Student: The target is the DUF4219 domain-containing protein from the fungus Ophiocordyceps polyrhachis-furcata, and the binder is an antibody Fv. What are the sequences?

Tutor: Numbering runs sequentially along each chain, with H: and L: marking the binder's chains.
Target: MGRDFEVSREKYSFAKLSGSGNYTHWALRMDSLLIREKLQGALGSIAHNKSEDALALIRLQLEDGPLTQIMHLRSAKEAWDKLKDLYNPGYAL
Starting binder: VH: EVQLVESGGGLVQPGGSLRLSCAASGFTFDDYNMHWVRQAPGKGLEWVASIRLERGRTYYADSVKGRFTISADTSKNTAYLQMNSLRAEDTAVYYCARNNGFDSFDYWGQGTLVTVSS VL: DIQMTQSPSSLSASVGDRVTITCRASQSVLFYLAWYQQKPGKAPKLLIYSAINLQSGVPSRFSGSRSGTDFTLTISSLQPEDFATYYCQQGFSRPWTFGQGTKVEIK

A model of the two together, with the target as the first chain:
Amino acid sequence: MGRDFEVSREKYSFAKLSGSGNYTHWALRMDSLLIREKLQGALGSIAHNKSEDALALIRLQLEDGPLTQIMHLRSAKEAWDKLKDLYNPGYAL
Amino acid sequence: EVQLVESGGGLVQPGGSLRLSCAASGFTFDDYNMHWVRQAPGKGLEWVASIRLERGRTYYADSVKGRFTISADTSKNTAYLQMNSLRAEDTAVYYCARNNGFDSFDYWGQGTLVTVSS
Amino acid sequence: DIQMTQSPSSLSASVGDRVTITCRASQSVLFYLAWYQQKPGKAPKLLIYSAINLQSGVPSRFSGSRSGTDFTLTISSLQPEDFATYYCQQGFSRPWTFGQGTKVEIK
Repeated sequence: MGRDFEVSREKYSFAKLSGSGNYTHWALRMDSLLIREKLQGALGSIAHNKSEDALALIRLQLEDGPLTQIMHLRSAKEAWDKLKDLYNPGYAL
Repeated sequence: EVQLVESGGGLVQPGGSLRLSCAASGFTFDDYNMHWVRQAPGKGLEWVASIRLERGRTYYADSVKGRFTISADTSKNTAYLQMNSLRAEDTAVYYCARNNGFDSFDYWGQGTLVTVSS
Repeated sequence: DIQMTQSPSSLSASVGDRVTITCRASQSVLFYLAWYQQKPGKAPKLLIYSAINLQSGVPSRFSGSRSGTDFTLTISSLQPEDFATYYCQQGFSRPWTFGQGTKVEIK
């Protein structure tokens, strides 16, 4: 329970995806987290060898509603793309 | 083999109408989204319209909204673009394309030319 | 709308050269970026999807990469059949927008 453990938890703390209202900010922060963890390649390929690690991290950043929508998916890319389809219908304002 | 074949292009006066067709084969049509992308002579590519066949939702570029209508007949594996109130700036080769998800167009037809000129 | 800016607008290269084309998005598109090749009188052909994935049937000399909002298409050893115009396209947010294109010509 040292200081290093608490700092690590703060580095991964941002609002979980709750719906269309926060998708864009959530996705930008999640993308940054995956880049920092060197997991961003898993967002490009279903067969990426770090897909399971990336998927686990994505799931931890979802509220129960979004989690329910993707919990059957087995890759980070599938989950990532499904969340965009559901919560970012492509309306750039 | 996946094939997309456009038809219905031609010469039309400003204010006129044309209906483009995109006949699809070699894949399960209902599993994909269909799109129209155009290219003015010597210019780049411009997305025009999309239809998501799952729920029939349609989307349009602002430049064509209210004038063009995308539709599909799943019994004929065919997408359509109804183009009304045509303008000179609509002159282009019109491609139909399908997406391999929601982020890219993996197959394209060979295009059909629409010329809007007095 | 998300603007996609390609550079260079054109380039001349010799067979065997390493060619790099850059595409910059005006705001984040995550990994939703595709690259297309178009030859005169032909439809575009998908080369790279999701920024980094090679489309089936495309030679391995083509590759894509992402650094933030900057994307790169690389041809590791240019072949005669690679002289064409290349377009990037973002698939993150409607309207789906394309770069203005990069023409690769024989030196």
Every structure and every binding outcome discussed here is computed, not measured.

Student: I was wondering whether lysine in place of L:Leu30, in CDR-L1, makes this a weaker binder of the target.

Tutor: Yes, a much weaker binder, by prediction. L:Leu30 rests against the target's Asp31 and Trp80. The lysine can't be placed reliably, so its contacts explain little; perhaps a charged chain suits the space beside Trp80 poorly. The starting design remains the incumbent.

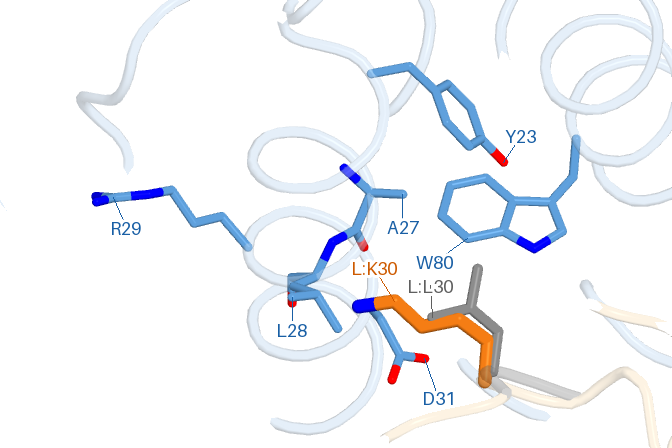
Lysine (orange) in place of L:Leu30 (gray), laid onto the earlier design's pose, with target residues including Asp31 and Trp80 in blue. In every panel, a dashed line is a polar contact in that particular model; the text counts only contacts that most of the models share.

Student: Is phenylalanine in place of L:Leu30 tolerated without loss of affinity?

Tutor: Yes, and predicted affinity improves by a large margin. L:Phe30 keeps the contacts with the target's Asp31 and Trp80 and adds Ala27 and Leu28. The likely reason is that a larger nonpolar ring covers more of this helical surface. Nearby, L:Phe92 also gains contact with the target's Asn88. This edit is carried forward.

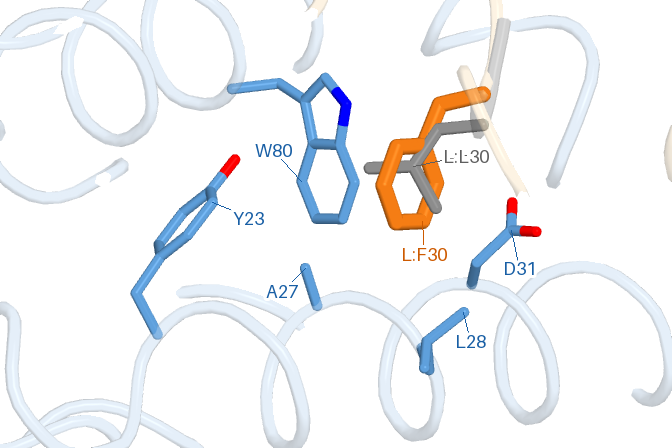
Phenylalanine in place of L:Leu30, with the target's Tyr23, Ala27, Leu28, Asp31 and Trp80.

Student: Next, a double edit: isoleucine in place of H:Tyr59 in CDR-H2, and tyrosine in place of L:Arg94 in CDR-L3. Would this variant hurt the binder's grip on the target?

Tutor: No, it is predicted to improve it. H:Ile59 still touches the target's Leu93, as the tyrosine did. L:Arg94 had used its side chain to hydrogen-bond the backbone of Tyr91; L:Tyr94 instead pairs backbone to backbone with Gly90, while touching Tyr91 and Leu93. Swapping charge for an aromatic ring may suit this end of the target, but the round can't divide the credit. Both edits join the incumbent.

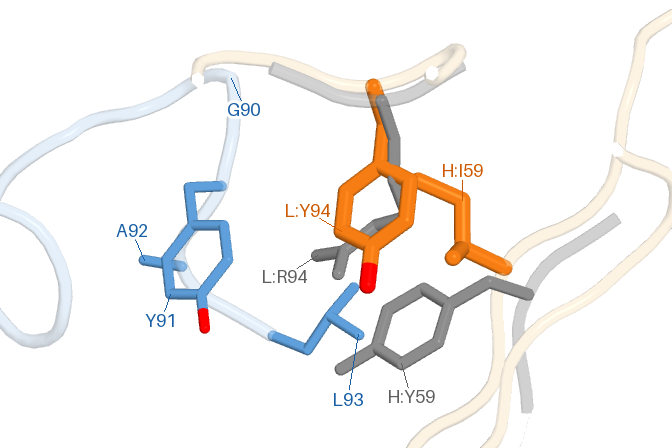
Tyrosine in place of L:Arg94 and isoleucine in place of H:Tyr59, with the target's Gly90, Tyr91, Ala92 and Leu93.

Student: Does asparagine in place of L:Phe30 make the incumbent a weaker binder?

Tutor: Yes, much weaker, according to the model. L:Asn30 still meets the target's Asp31 and Trp80, and even hydrogen-bonds Trp80, but it gives up Ala27 and Leu28. The new hydrogen bond apparently doesn't repay the lost nonpolar contact. The incumbent keeps L:Phe30.

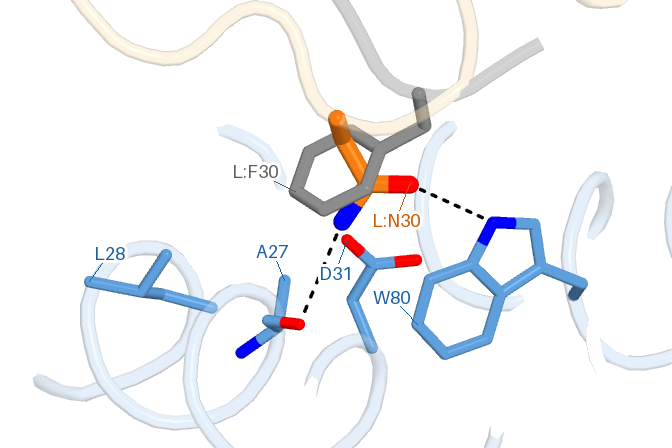
Asparagine in place of L:Phe30, with the target's Ala27, Leu28, Asp31 and Trp80.

Student: Are aspartate in place of H:Arg57, in CDR-H2, and methionine in place of L:Tyr32, in CDR-L1, tolerated together without loss of affinity?

Tutor: No, much of the predicted affinity is lost. H:Arg57 lies against the target's Leu93, whereas the aspartate makes no lasting contact. L:Tyr32 touches Trp80 and Lys84 and hydrogen-bonds Asp81; the methionine touches Asp81 and Lys84 but, lacking a hydroxyl, can't replace that bond. H:Asp103 also loses its salt bridge with Lys84. Which edit does more harm is unresolved, and neither is kept.

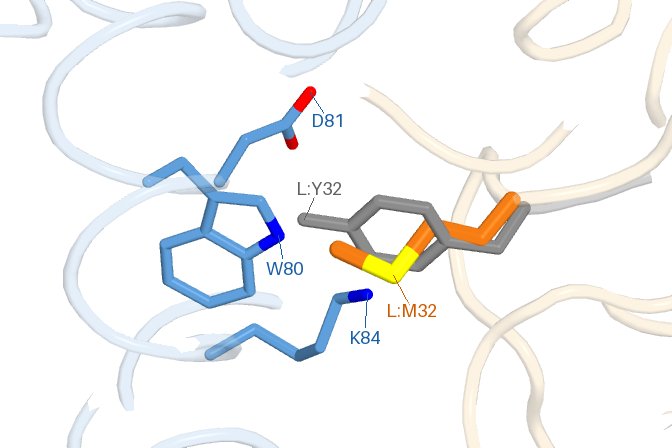
Methionine in place of L:Tyr32, with the target's Trp80, Asp81 and Lys84.

Student: Would threonine in place of H:Asp103, in CDR-H3, hurt the binder's grip?

Tutor: Yes, binding is expected to weaken. H:Asp103 forms a salt bridge with the target's Lys84 and both hydrogen-bonds and touches Tyr91. The threonine manages only marginal contact with Lys84. Having no charge, it can't form the salt bridge, which probably accounts for some of the loss. The aspartate stays.

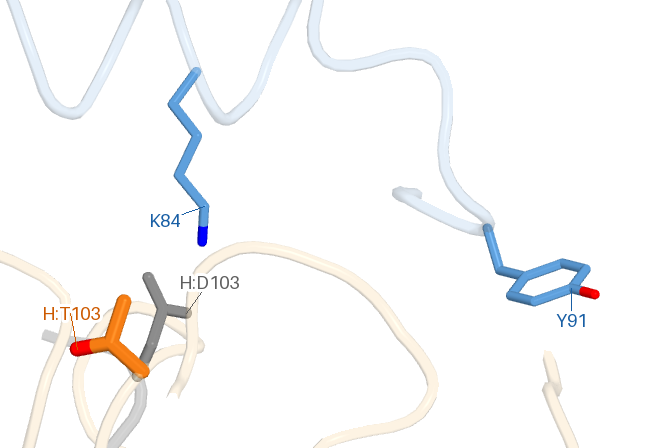
Threonine in place of H:Asp103, with the target's Lys84 and Tyr91.

Student: Does asparagine in place of L:Gly91, in CDR-L3, make this a weaker binder?

Tutor: Not weaker; stronger, by prediction. Yet the local contacts don't explain it: L:Gly91 gives a backbone hydrogen bond to the target's Lys84, and the asparagine has only slight contact there. Elsewhere, H:Arg52 trades its salt bridge with Asp85 for contact with Tyr91, and L:Ser93 gains a hydrogen bond to Asn88. The reason remains open, but L:Asn91 enters the incumbent.

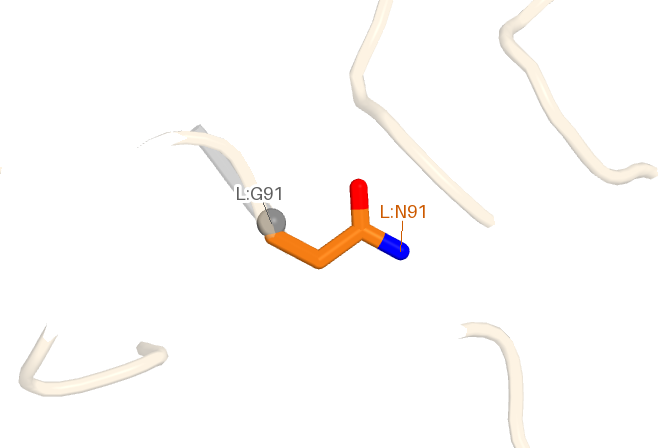
Asparagine in place of L:Gly91, with no target residue close enough to be drawn.

Student: Is lysine in place of H:Asp103 tolerated without loss of affinity?

Tutor: No, some predicted affinity is lost. The aspartate's links to the target's Lys84 and Tyr91 disappear, and the lysine finds no stable partner. Its positive charge would be expected to repel Lys84. H:Arg52 regains a salt bridge with Asp85, but that evidently isn't enough. The incumbent is unchanged.

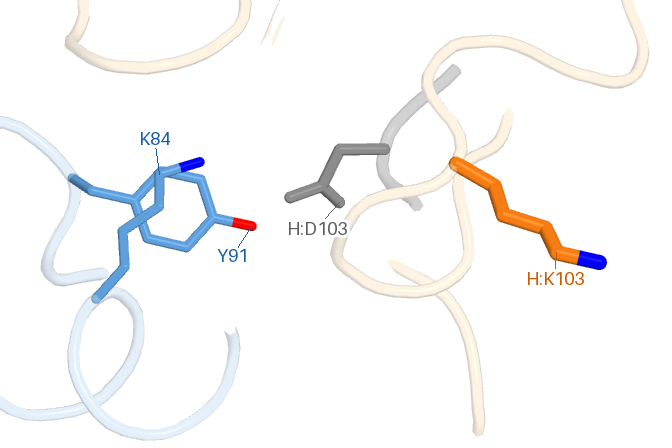
Lysine in place of H:Asp103, with the target's Lys84 and Tyr91.

Student: Would valine in place of H:Asp103, together with glutamate in place of L:Phe30, hurt the grip on the target?

Tutor: Yes, it is predicted to weaken binding greatly. Neither new side chain can be placed reliably, so there are no dependable new contacts to read. What is replaced is clear: a charged partner for the target's Lys84, and a ring lying over Ala27, Leu28, Asp31 and Trp80. Glutamate would also bring negative charge near Asp31, a plausible handicap, though the two effects can't be separated. Both edits are dropped.

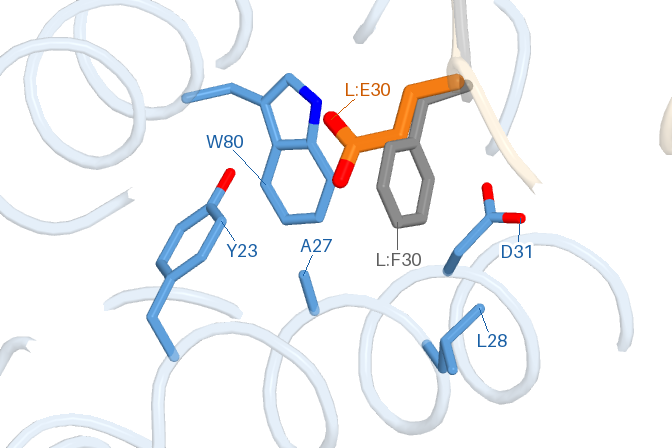
Glutamate in place of L:Phe30, laid onto the earlier design's pose, with target residues including Ala27, Leu28, Asp31 and Trp80.

Student: Does phenylalanine in place of L:Tyr94 make a weaker binder?

Tutor: Not weaker, just about equivalent in the predictions. L:Phe94 keeps the backbone pairing with the target's Gly90 and the contact with Tyr91, and also reaches Leu93. The ring seems to matter more than its hydroxyl. With no clear gain, the incumbent retains L:Tyr94.

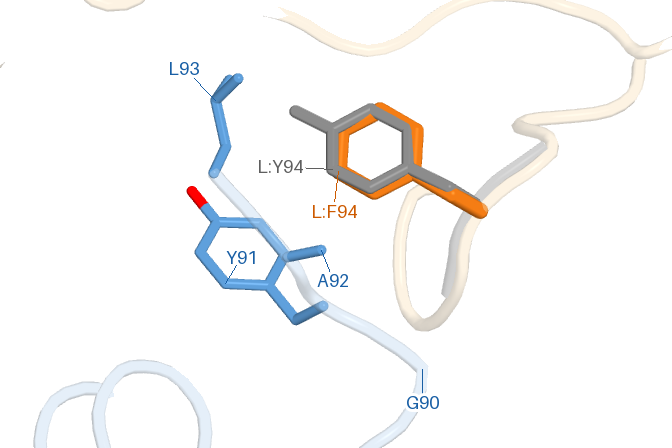
Phenylalanine in place of L:Tyr94, with the target's Gly90, Tyr91, Ala92 and Leu93.

Student: Are tyrosine in place of H:Arg52, in CDR-H2, and isoleucine in place of H:Asp103 tolerated together?

Tutor: No, the predicted loss of affinity is large. H:Arg52 hydrogen-bonds the target's Tyr91 and touches Tyr91 and Leu93; the tyrosine keeps only Leu93. The isoleucine makes no steady contact and, being uncharged, can't restore the salt bridge with Lys84. The two edits' shares can't be told apart, and the incumbent stands.

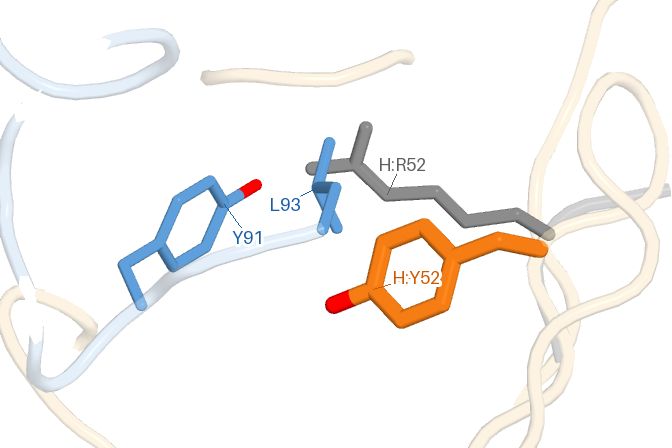
Tyrosine in place of H:Arg52, with the target's Tyr91 and Leu93.

Student: Would serine in place of L:Asn53, in CDR-L2, hurt the binder's grip?

Tutor: No, binding is predicted to hold steady. Either side chain hydrogen-bonds the backbone of the target's Gly44, so a small polar group appears sufficient here. The incumbent keeps its asparagine.

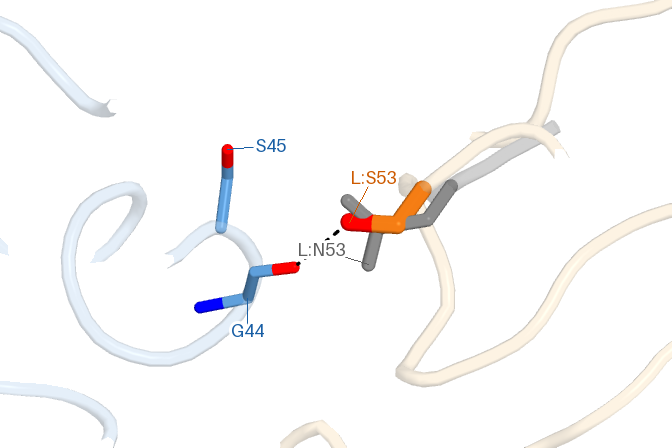
Serine in place of L:Asn53, with the target's Gly44 and Ser45.

Student: Does valine in place of H:Ile59 make this a weaker binder?

Tutor: Not noticeably; the two are modelled as equivalent. Both side chains rest on the target's Leu93, and both are nonpolar and similar in size, which probably explains the tie. Isoleucine stays.

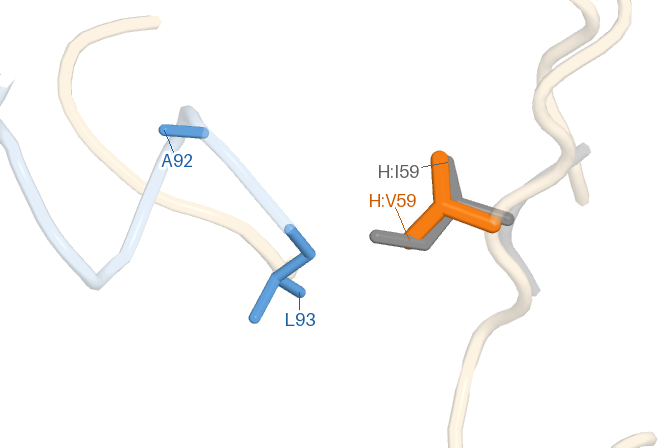
Valine in place of H:Ile59, with the target's Ala92 and Leu93.

Student: Are serine in place of H:Phe102, in CDR-H3, and tryptophan in place of L:Phe92, in CDR-L3, tolerated without loss of affinity?

Tutor: No, a large loss is predicted. L:Trp92 preserves the contacts with the target's Tyr23, Lys84 and Asn88, including the backbone hydrogen bond to Asn88. H:Phe102 covers Lys77, which the much smaller serine hardly meets. That makes the serine the likelier culprit, but L:Ser93 also loses its hydrogen bond to Asn88, and neither edit is tested alone. Both are set aside.

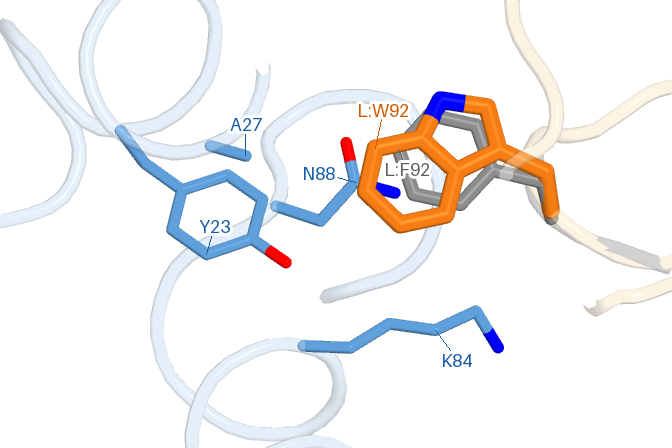
Tryptophan in place of L:Phe92, with the target's Tyr23, Ala27, Lys84 and Asn88.

Student: Would tryptophan in place of both H:Arg52 and L:Ser28, the latter in CDR-L1, hurt the grip on the target?

Tutor: No, binding should hold about steady, by prediction. H:Trp52 keeps contact with the target's Tyr91 but loses the arginine's hydrogen bond and its touch on Leu93. L:Trp28 settles on Leu28, which the serine scarcely reached. Gains and losses may offset each other, though the pair can't show that. The incumbent is retained.

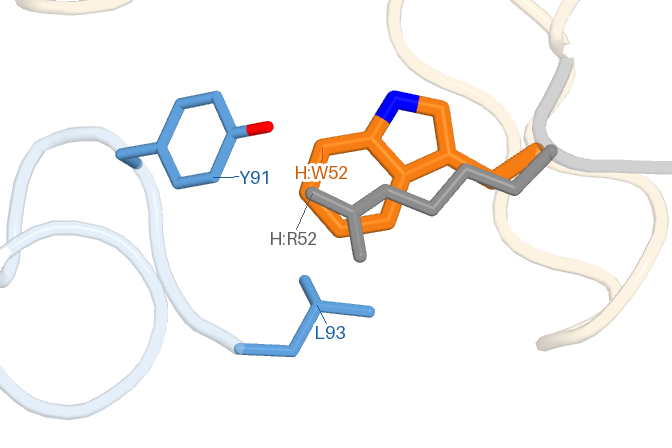
Tryptophan in place of H:Arg52, with the target's Tyr91 and Leu93.

Student: Does phenylalanine in place of L:Asn53, together with glycine in place of L:Tyr94, make a weaker binder?

Tutor: Yes, a much weaker one, the model suggests. L:Phe53 touches the target's Gly44 and Ser45 but, having no polar group, loses the side-chain hydrogen bond to Gly44's backbone. L:Gly94 keeps the backbone pairing with Gly90 but has no ring to set against Tyr91. Either loss could matter, and the blame can't be assigned. Neither edit is adopted.

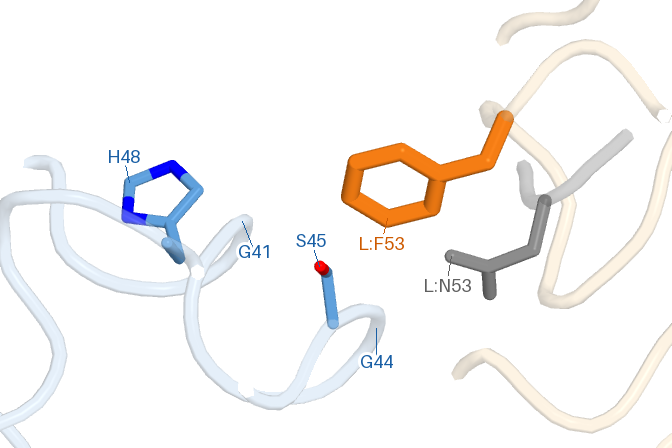
Phenylalanine in place of L:Asn53, with the target's Gly41, Gly44, Ser45 and His48.

Student: Which design stands as the overall best?

Tutor: The one carrying L:Phe30, H:Ile59, L:Tyr94 and L:Asn91, predicted to bind far better than the start.
Final binder: VH: EVQLVESGGGLVQPGGSLRLSCAASGFTFDDYNMHWVRQAPGKGLEWVASIRLERGRTIYADSVKGRFTISADTSKNTAYLQMNSLRAEDTAVYYCARNNGFDSFDYWGQGTLVTVSS VL: DIQMTQSPSSLSASVGDRVTITCRASQSVFFYLAWYQQKPGKAPKLLIYSAINLQSGVPSRFSGSRSGTDFTLTISSLQPEDFATYYCQQNFSYPWTFGQGTKVEIK

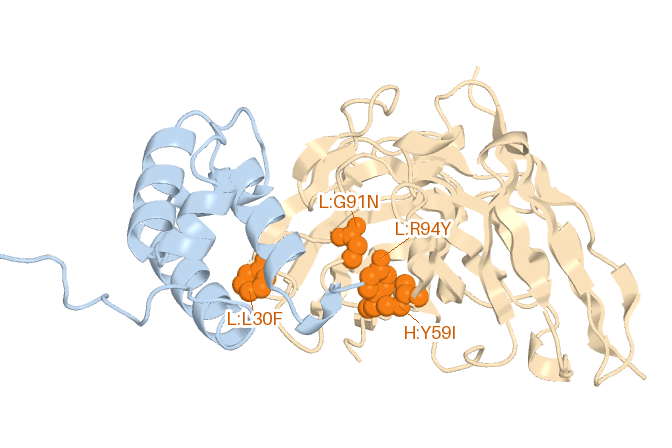
The whole final complex, target pale blue and binder pale orange, with the side chains that differ from the start as orange spheres.

Student: So what does this target want from a binder?

Tutor: The predictions favor a broad aromatic ring at L:30, over the target's Ala27, Leu28, Asp31 and Trp80. Leucine does less well there, lysine and asparagine much worse, and glutamate appears only in a losing pair. At H:103 they favor aspartate, facing Lys84 and Tyr91: threonine and lysine each weaken binding alone, and valine and isoleucine feature in losing pairs.

Around the target's Tyr91 and Leu93, an aromatic ring at L:94 and a branched nonpolar side chain at H:59 serve well. Tyrosine and phenylalanine tie at the first, isoleucine and valine at the second. At L:53, a small polar side chain that can bond Gly44's backbone is enough.

Other lessons are less certain. Asparagine beats glycine at L:91 for no clear reason. Keeping H:Arg57, L:Tyr32 and H:Phe102 looks prudent, but their replacements are tried only in pairs. H:52 may be more forgiving, since tryptophan there belongs to a neutral pair, though tyrosine belongs to a losing one. Above all, avoid putting polar or charged groups at L:30, or giving up the negative charge at H:103.